# Side-chain replacements in a minibinder against a Brucella dehydratase

The starting design was a 63-residue minibinder that set its first helix and first strand against the putative pterin-4-alpha-carbinolamine dehydratase of Brucella melitensis biotype 2. All structures and binding effects described here were computed, and none were measured.

Target sequence: MARNRLTESEMNEALRALDGWQKVDGREAITRSFKFKDFSTAFGFMAQAALYAEKLDHHPEWFNAYNRVDVTLATHSENGVTELDIKMARKMNAIAG

Starting design: MSEEELFELLLLAIARAMKEMAFKDEETAKEAAKFARRNGYEVEEFKEGGLYWVKFEGRNRSQ

Backbone model:
């Protein structure tokens, strides 16, 4: 299955459907910060996202401070954003609810 | 599987490409650091801003 780098138009369209995600300034990547009510909820989110990342063999770059999780998604081998990044972002939004 | 084993497994899945984690609970942070080290991570622990930090410095692939 192709991991083709999205065009600018494709990425802009995908981002319109991805609440809270935005392009990273100066880098071909997308990012969102998630805030949860407590650590247990944040940990549950990260655990579910990590298991999905294993299924895709596609992993986020992320940081966690108690109830906050900062995520950046990019496909390094394509030097850009691909459908795998969009799939991951969509799943993360669904997990976070 | 014990609760401890489950936490360790989930933590390891999360730790891949994770830079830092911060906990309000010191005991949980120490447990996370222990599990990460046991699994080959170099870990720095420190307290800052009322939180207990575990910084993942890299992974030793020891056998």
């Amino acid at each position: 299955m192709a991991r083709n780098r999205l065009t600018e138009s494709e990425m802009n369209e995908a981002l319109r459907a991805l609440d809270g995600w935005q392009k990273v300034d100066g880098r071909e990547a997308i990012t969102r910060s998630f805030k949860f009510k407590d650590f247990s909820t944040a940990f549950g989110f990260m655990a579910q996202a990590a298991l999905y990342a294993e299924k895709l063999d596609h992993h986020p770059e992320w940081f966690n401070a108690y109830n906050r999780v900062d995520v950046t998604l990019a496909t390094h081998s394509e030097n850009g954003v691909t459908e795998l990044d969009i799939k991951m972002a969509r799943k993360m939004n669904a997990i976070a609810g | 599987m014990s609760e401890e084993e489950l936490f360790e497994l989930l933590l390891l899945a999360i730790a891949r490409a994770m830079k830092e984690m911060a906990f309000k609970d010191e005991e949980t942070a120490k447990e996370a650091a222990k599990f990460a080290r046991r699994n080959g991570y170099e870990v720095e622990e420190f307290k800052e801003g009322g939180l207990y930090w575990v910084k993942f410095e890299g992974r030793n692939r020891s056998q």

On the binder's first helix, F7, L10 and I14 covered a hydrophobic patch formed by target F43, M46 and A47, while binder R16 made a salt bridge with target E54. The binder's backbone from K19 to A22 hydrogen-bonded to that of target W62, N64 and Y66, pairing strand with strand.

## Design 1: A22G, W53F, R61F and Q63N

In the binder's sheet, A22 rested on target A65 and W53 on target F63. Tail residues R61 and Q63 had no lasting contacts. The design outperformed the start in silico by a wide margin and became the current lead.

G22 kept its backbone hydrogen bonds, F53 reached target F63 and A65, and binder L51 gained contact with target A65 and Y66. Smaller side chains may have let the sheet settle closer, though no single replacement could be credited.

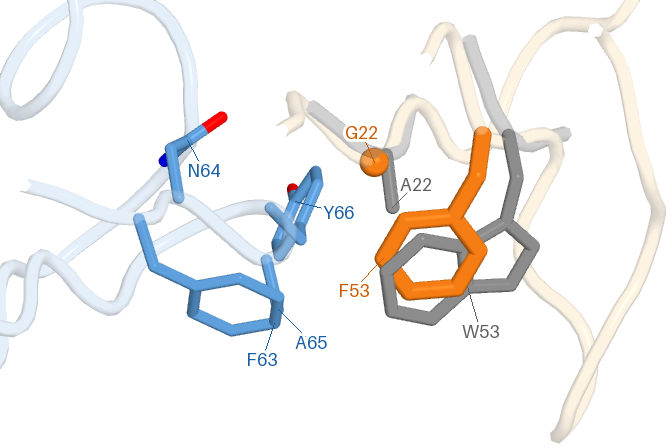
A22G and W53F beside target F63, N64, A65 and Y66, with old side chains gray, new ones orange and target residues blue. Only one of the repeated predictions is pictured each time, with dashes for its possible hydrogen bonds; a bond that most other predictions lack is treated as absent in the text.

## Design 2: M21S

M21, on the binder's first strand, lay against target F39, F43 and N64. With serine there, predicted affinity was far lower, and the replacement was dropped. No reliable binding pose emerged, probably because a short polar side chain could not fill the space beside the aromatic rings.

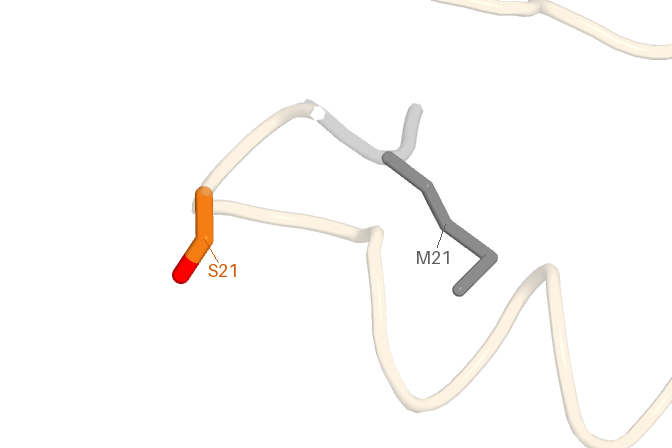
M21S, with the old binder overlaid on the new pose and no target residue in range.

## Design 3: L51V

Binder L51 reached from the third strand to target A65 and Y66. Valine was computed to be strongly unfavorable, so leucine stayed. The binder could no longer be placed with confidence, suggesting that this contact needed leucine's reach as well as its hydrophobicity.

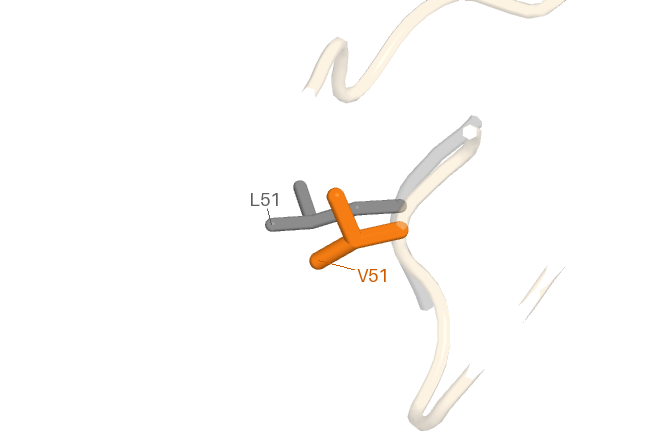
L51V, with the old binder superimposed on the new pose and no target residue nearby.

## Design 4: L10A and A17V

On the binder's first helix, L10 touched target F43 and A47, while A17 grazed the target from H59 to W62. The pair underperformed severely in silico and was discarded, having yielded no dependable pose. Either lost packing at position 10 or crowding by a branched valine at 17 could have been responsible.

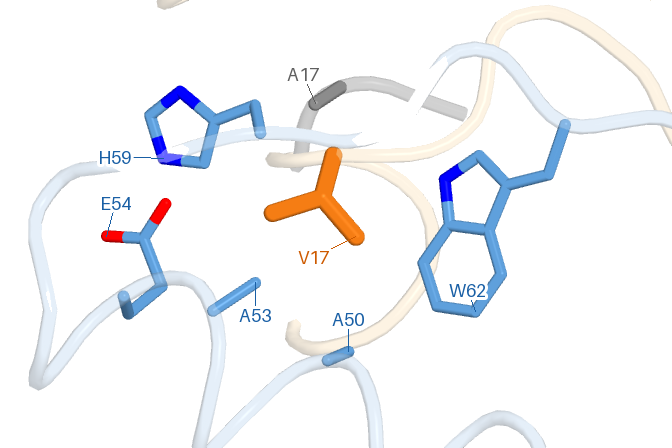
A17V with target A50, A53, E54, H59 and W62, the old binder overlaid on the new pose.

## Design 5: L10V and G22Y

Binder L10 sat on target F43 and A47, and G22 paired with the backbone of target N64 and Y66. The modelled interface deteriorated sharply, leaving the current lead in place. The binder's position became uncertain. Tyrosine may have obstructed the strand pairing, or valine, a poor helix former, may have unsettled the helix.

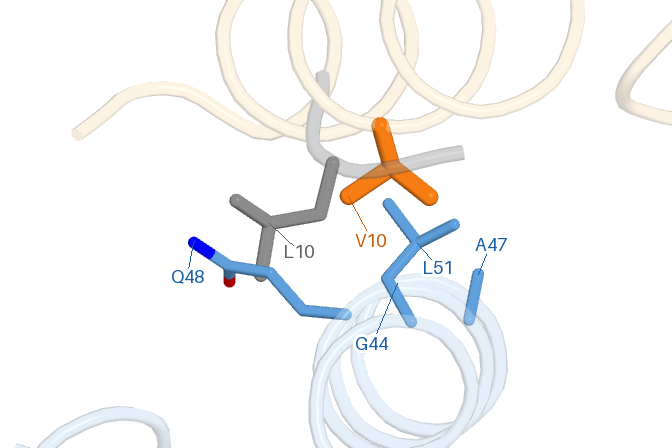
L10V with target G44, A47, Q48 and L51, the old binder overlaid on the new pose.

## Design 6: L10A and E20A

Binder L10 contacted target F43 and A47, while E20, on the first strand, leaned on target F63 and bonded to the backbone of target N64. The two alanines were predicted to stabilize the complex, and this became the current lead.

A10 retained only target F43, and A20 kept the glutamate's contacts. Removing a charge beside an aromatic ring may have helped. Since L10A was tolerated here, A17V became the likelier cause of the loss in design 4.

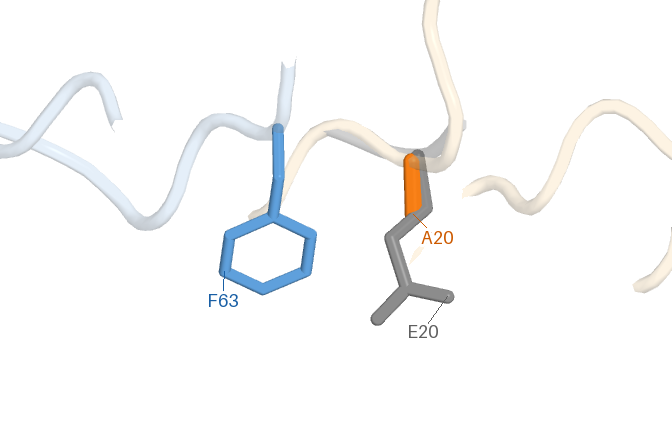
E20A beside target F63.

## Design 7: A13L and Y41F

A13, on the binder's first helix, only brushed target A50, and loop residue Y41 had no steady partner. Predicted affinity was higher, and both replacements were carried forward.

L13 packed against target L51 and E54, while F41 stayed off the interface. Binder K19 and M21 gained packing on target W62 and M46, respectively, and R16 lost its packing on target H59. Leucine plausibly filled spare room between the helices, although it was not tested alone.

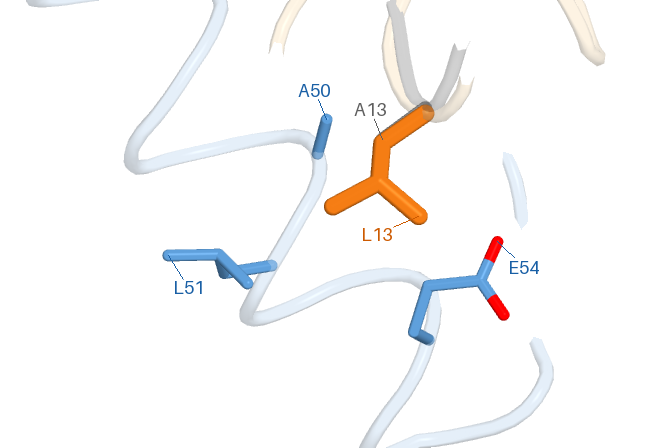
A13L beside target A50, L51 and E54.

## Design 8: M18G and F53I

M18, in the loop after the binder's first helix, nestled against target W62, F63 and N64, and binder F53 met target F63 and A65. The replacements were predicted to destabilize the complex greatly and were not kept. No trustworthy pose remained. Both removed hydrophobic bulk around target F63, and glycine may also have loosened the loop.

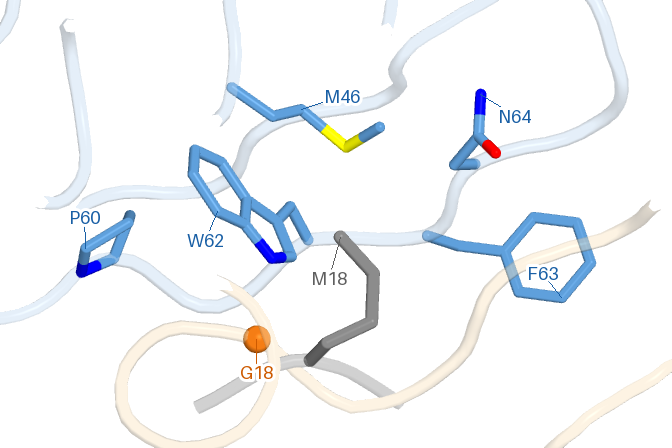
M18G with target M46, P60, W62, F63 and N64.

## Design 9: E57L

E57, on the binder's third strand, made no persistent target contact. Predicted affinity was essentially unchanged, and the current lead stood. Leucine did not engage the target either, and the contacts gained and lost elsewhere apparently balanced out.

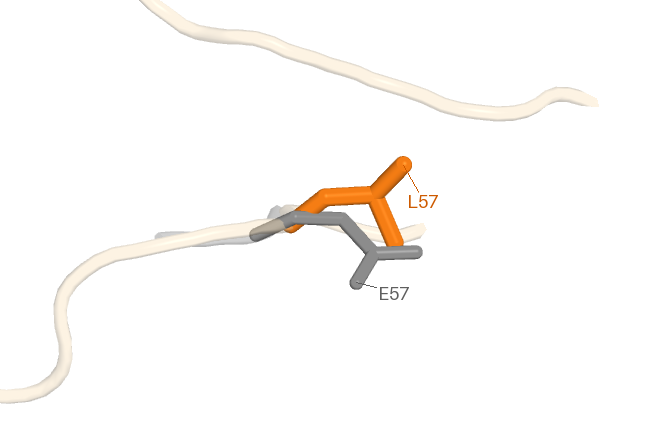
E57L, with no target residue close enough to show.

## Design 10: F7M and K24Y

Binder F7 lay on target F43, and loop residue K24 on target Y66. This design underperformed in silico and was set aside.

Both new side chains kept those partners, but binder M21 lost target M46 and binder L51 lost target Y66. A new hydrogen bond from the tail to target S77 apparently did not offset the poorer packing.

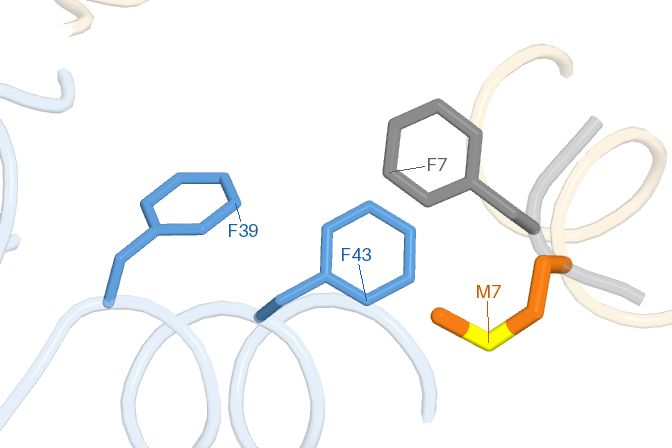
F7M beside target F39 and F43.

## Design 11: A17S

A17, at the end of the binder's first helix, skimmed target H59, P60, E61 and W62. The modelled interface improved slightly, making this the current lead. Serine hydrogen-bonded to target W62 and the backbone of target P60. Its hydroxyl probably satisfied polar groups in a space with little room for anything larger.

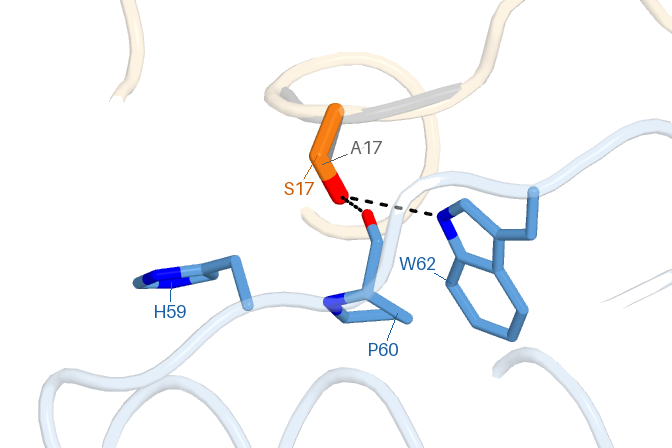
A17S beside target H59, P60 and W62.

## Design 12: G58N

G58, at the start of the binder's tail, had no stable contact with the target. Asparagine was computed to be about neutral and was not adopted. It found no partner itself, and farther along the tail S62 gained contacts as N63 lost some, suggesting interchangeable arrangements.

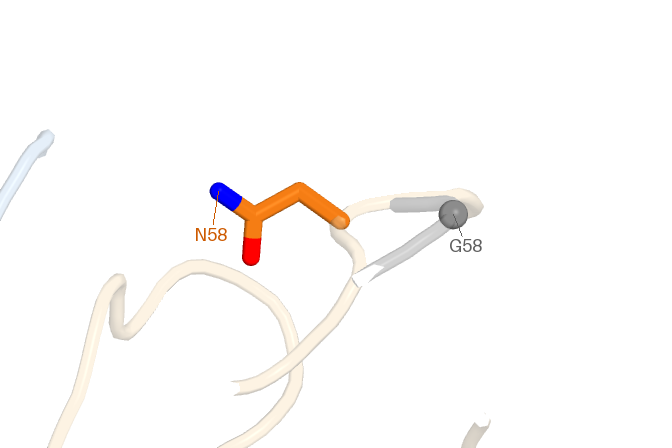
G58N, with the old binder overlaid on the new pose and no target residue in range.

## Design 13: N63H

In the current lead, the binder's terminal N63 touched target H58 and H59 and hydrogen-bonded to the backbone of target H59, A74, H76 and S77. Histidine left predicted affinity about level, and asparagine was retained. H63 held none of those contacts, and binder F61 left target H59, so the tail's network probably contributed little.

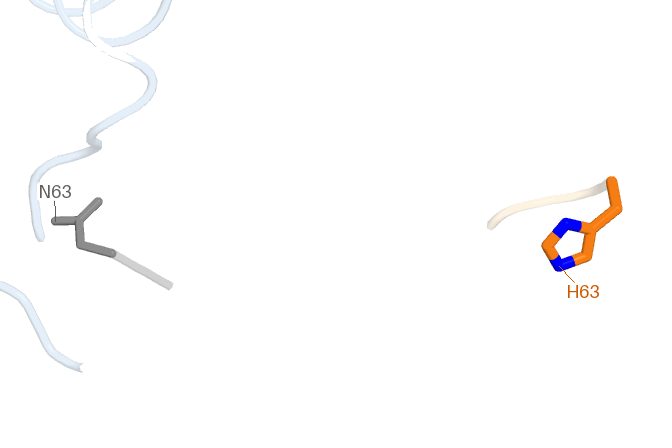
N63H, with the old binder superimposed on the new pose and no target residue nearby.

## Design 14: S17G and N63Q

Binder S17 hydrogen-bonded to target P60 and W62, and N63 held the target loops around H59 and H76. The combination was computed to be highly unfavorable and was rejected.

G17 bonded to target W62 through its backbone, and Q63 disengaged. Binder I14 lost target A47, and binder M21 lost target F43 and M46. Because the terminal contacts had seemed dispensable in design 13, a helix loosened or shifted by glycine was the likelier explanation.

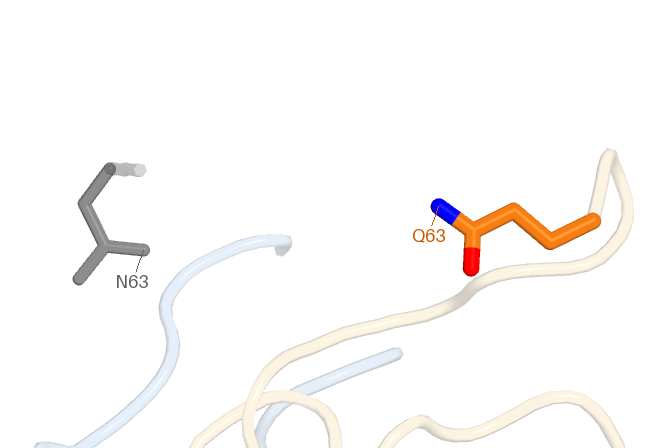
N63Q, with the old binder overlaid on the new pose and no target residue close enough to show.

## Design 15: F61T and S62Q

In the binder's tail, F61 rested on target H59 and S62 brushed target H76. The modelled interface neither improved nor deteriorated appreciably, so the current lead remained. T61 still met target H59, while Q62 had no steady partner. An aromatic ring at position 61 therefore seemed unnecessary.

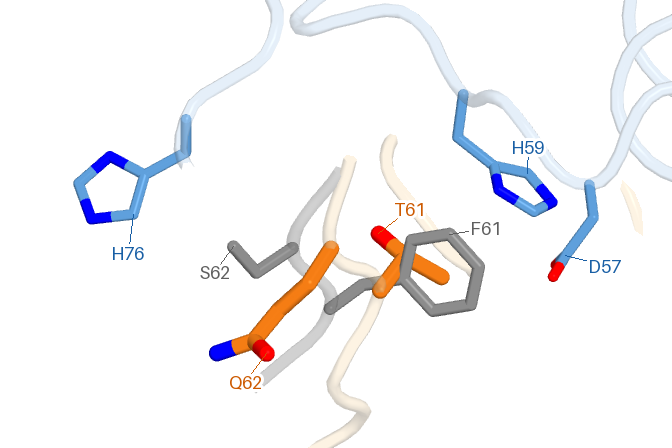
F61T and S62Q with target D57, H59 and H76.

## Design 16: F35I and F46Y

Neither F35, on the binder's second helix, nor F46, on its second strand, consistently touched the target. The design narrowly outperformed the current lead in silico and replaced it. Y46 just reached target F63, I35 made no contact, and binder N63 lost packing on target H59. These changes did not clearly explain the gain.

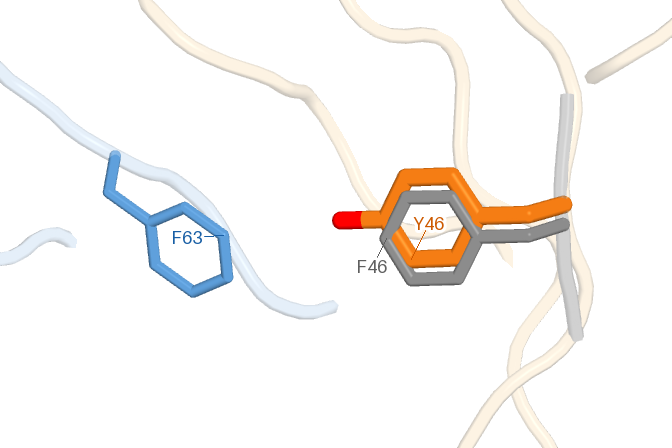
F46Y beside target F63.

## Design 17: K19Y and R59P

Binder loop residue K19 lay against target W62 and paired with its backbone, while R59 in the tail had no regular contact. Predicted affinity hardly moved, and neither replacement was kept.

Y19 added packing and a hydrogen bond to target E61. However, binder L13 lost target L51 and S17 lost its bond to target P60, which may have cancelled the benefit.

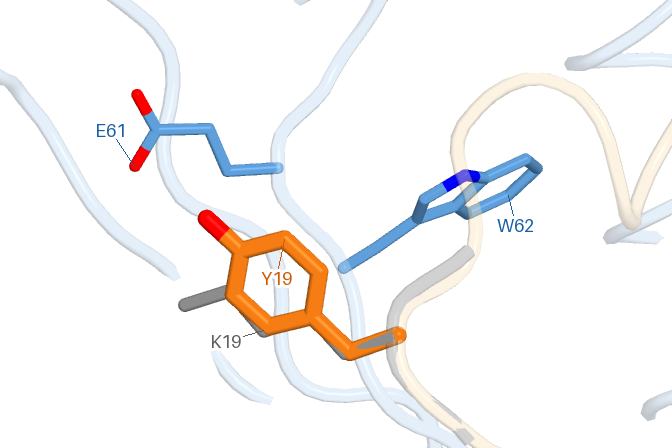
K19Y beside target E61 and W62.

## Design 18: A10L, L13A, F61P and N63Q

Binder A10 touched target F43, and L13 met target L51 and E54. In the tail, F61 lay on target H59, and N63 engaged the target loops around H59 and H76. The design performed on a par with the current lead in silico and was not adopted.

L10 regained target A47, A13 only grazed target A50, and the tail largely let go. Leucine at position 10 may have compensated for its removal at 13, though the simultaneous replacements left this uncertain.

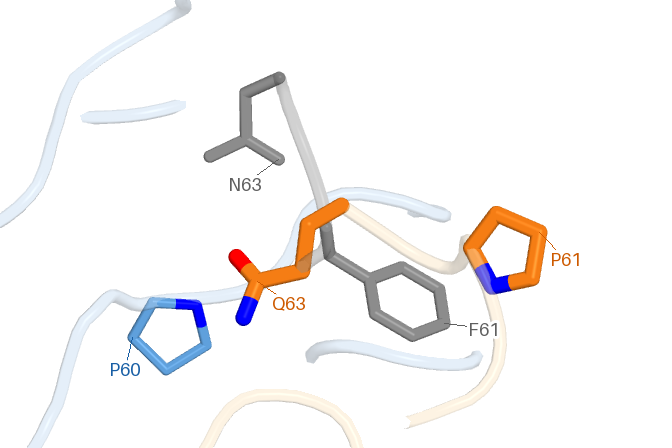
N63Q and F61P with target P60, the old binder overlaid on the new pose.

## The final design and what the target wants

Design 16 was the best overall, with far higher predicted affinity than the start and a confidently modelled interface. It carried L10A, A13L, A17S, E20A, A22G, F35I, Y41F, F46Y, W53F, R61F and Q63N.

Final sequence: MSEEELFELALLLIARSMKAMGFKDEETAKEAAKIARRNGFEVEEYKEGGLYFVKFEGRNFSN

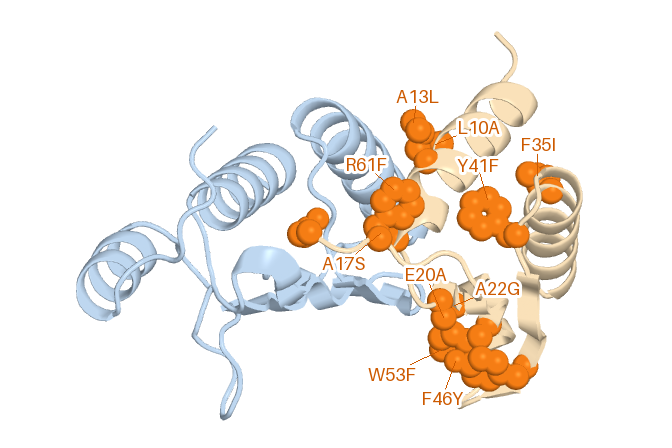
The final complex, with the target pale blue, the binder pale orange and side chains that differ from the start as orange spheres.

The predictions favored a binder strand paired with target W62 through Y66, with small residues at binder positions 20 and 22. Around it they favored sizeable hydrophobic side chains: binder M21 against target F39 and F43, binder L51 against target A65 and Y66, and binder M18 and F53 around target F63. The evidence was clearest for binder M21 and L51, each replaced alone.

On the binder's helix, the favored arrangement put F7 and I14 on the patch around target F43, L13 and R16 toward target E54, and a small hydrogen-bonding serine at 17. Position 10 accommodated alanine or leucine.

The predictions argued against shortening binder M21 or L51. From combined replacements only, they also cautioned against trimming binder M18 and F53, valine or glycine at 17, L10V with G22Y, and F7M with K24Y. Tail contacts made little computed difference, so the predictions favored preserving the helix packing and strand pairing over adding contacts at the periphery.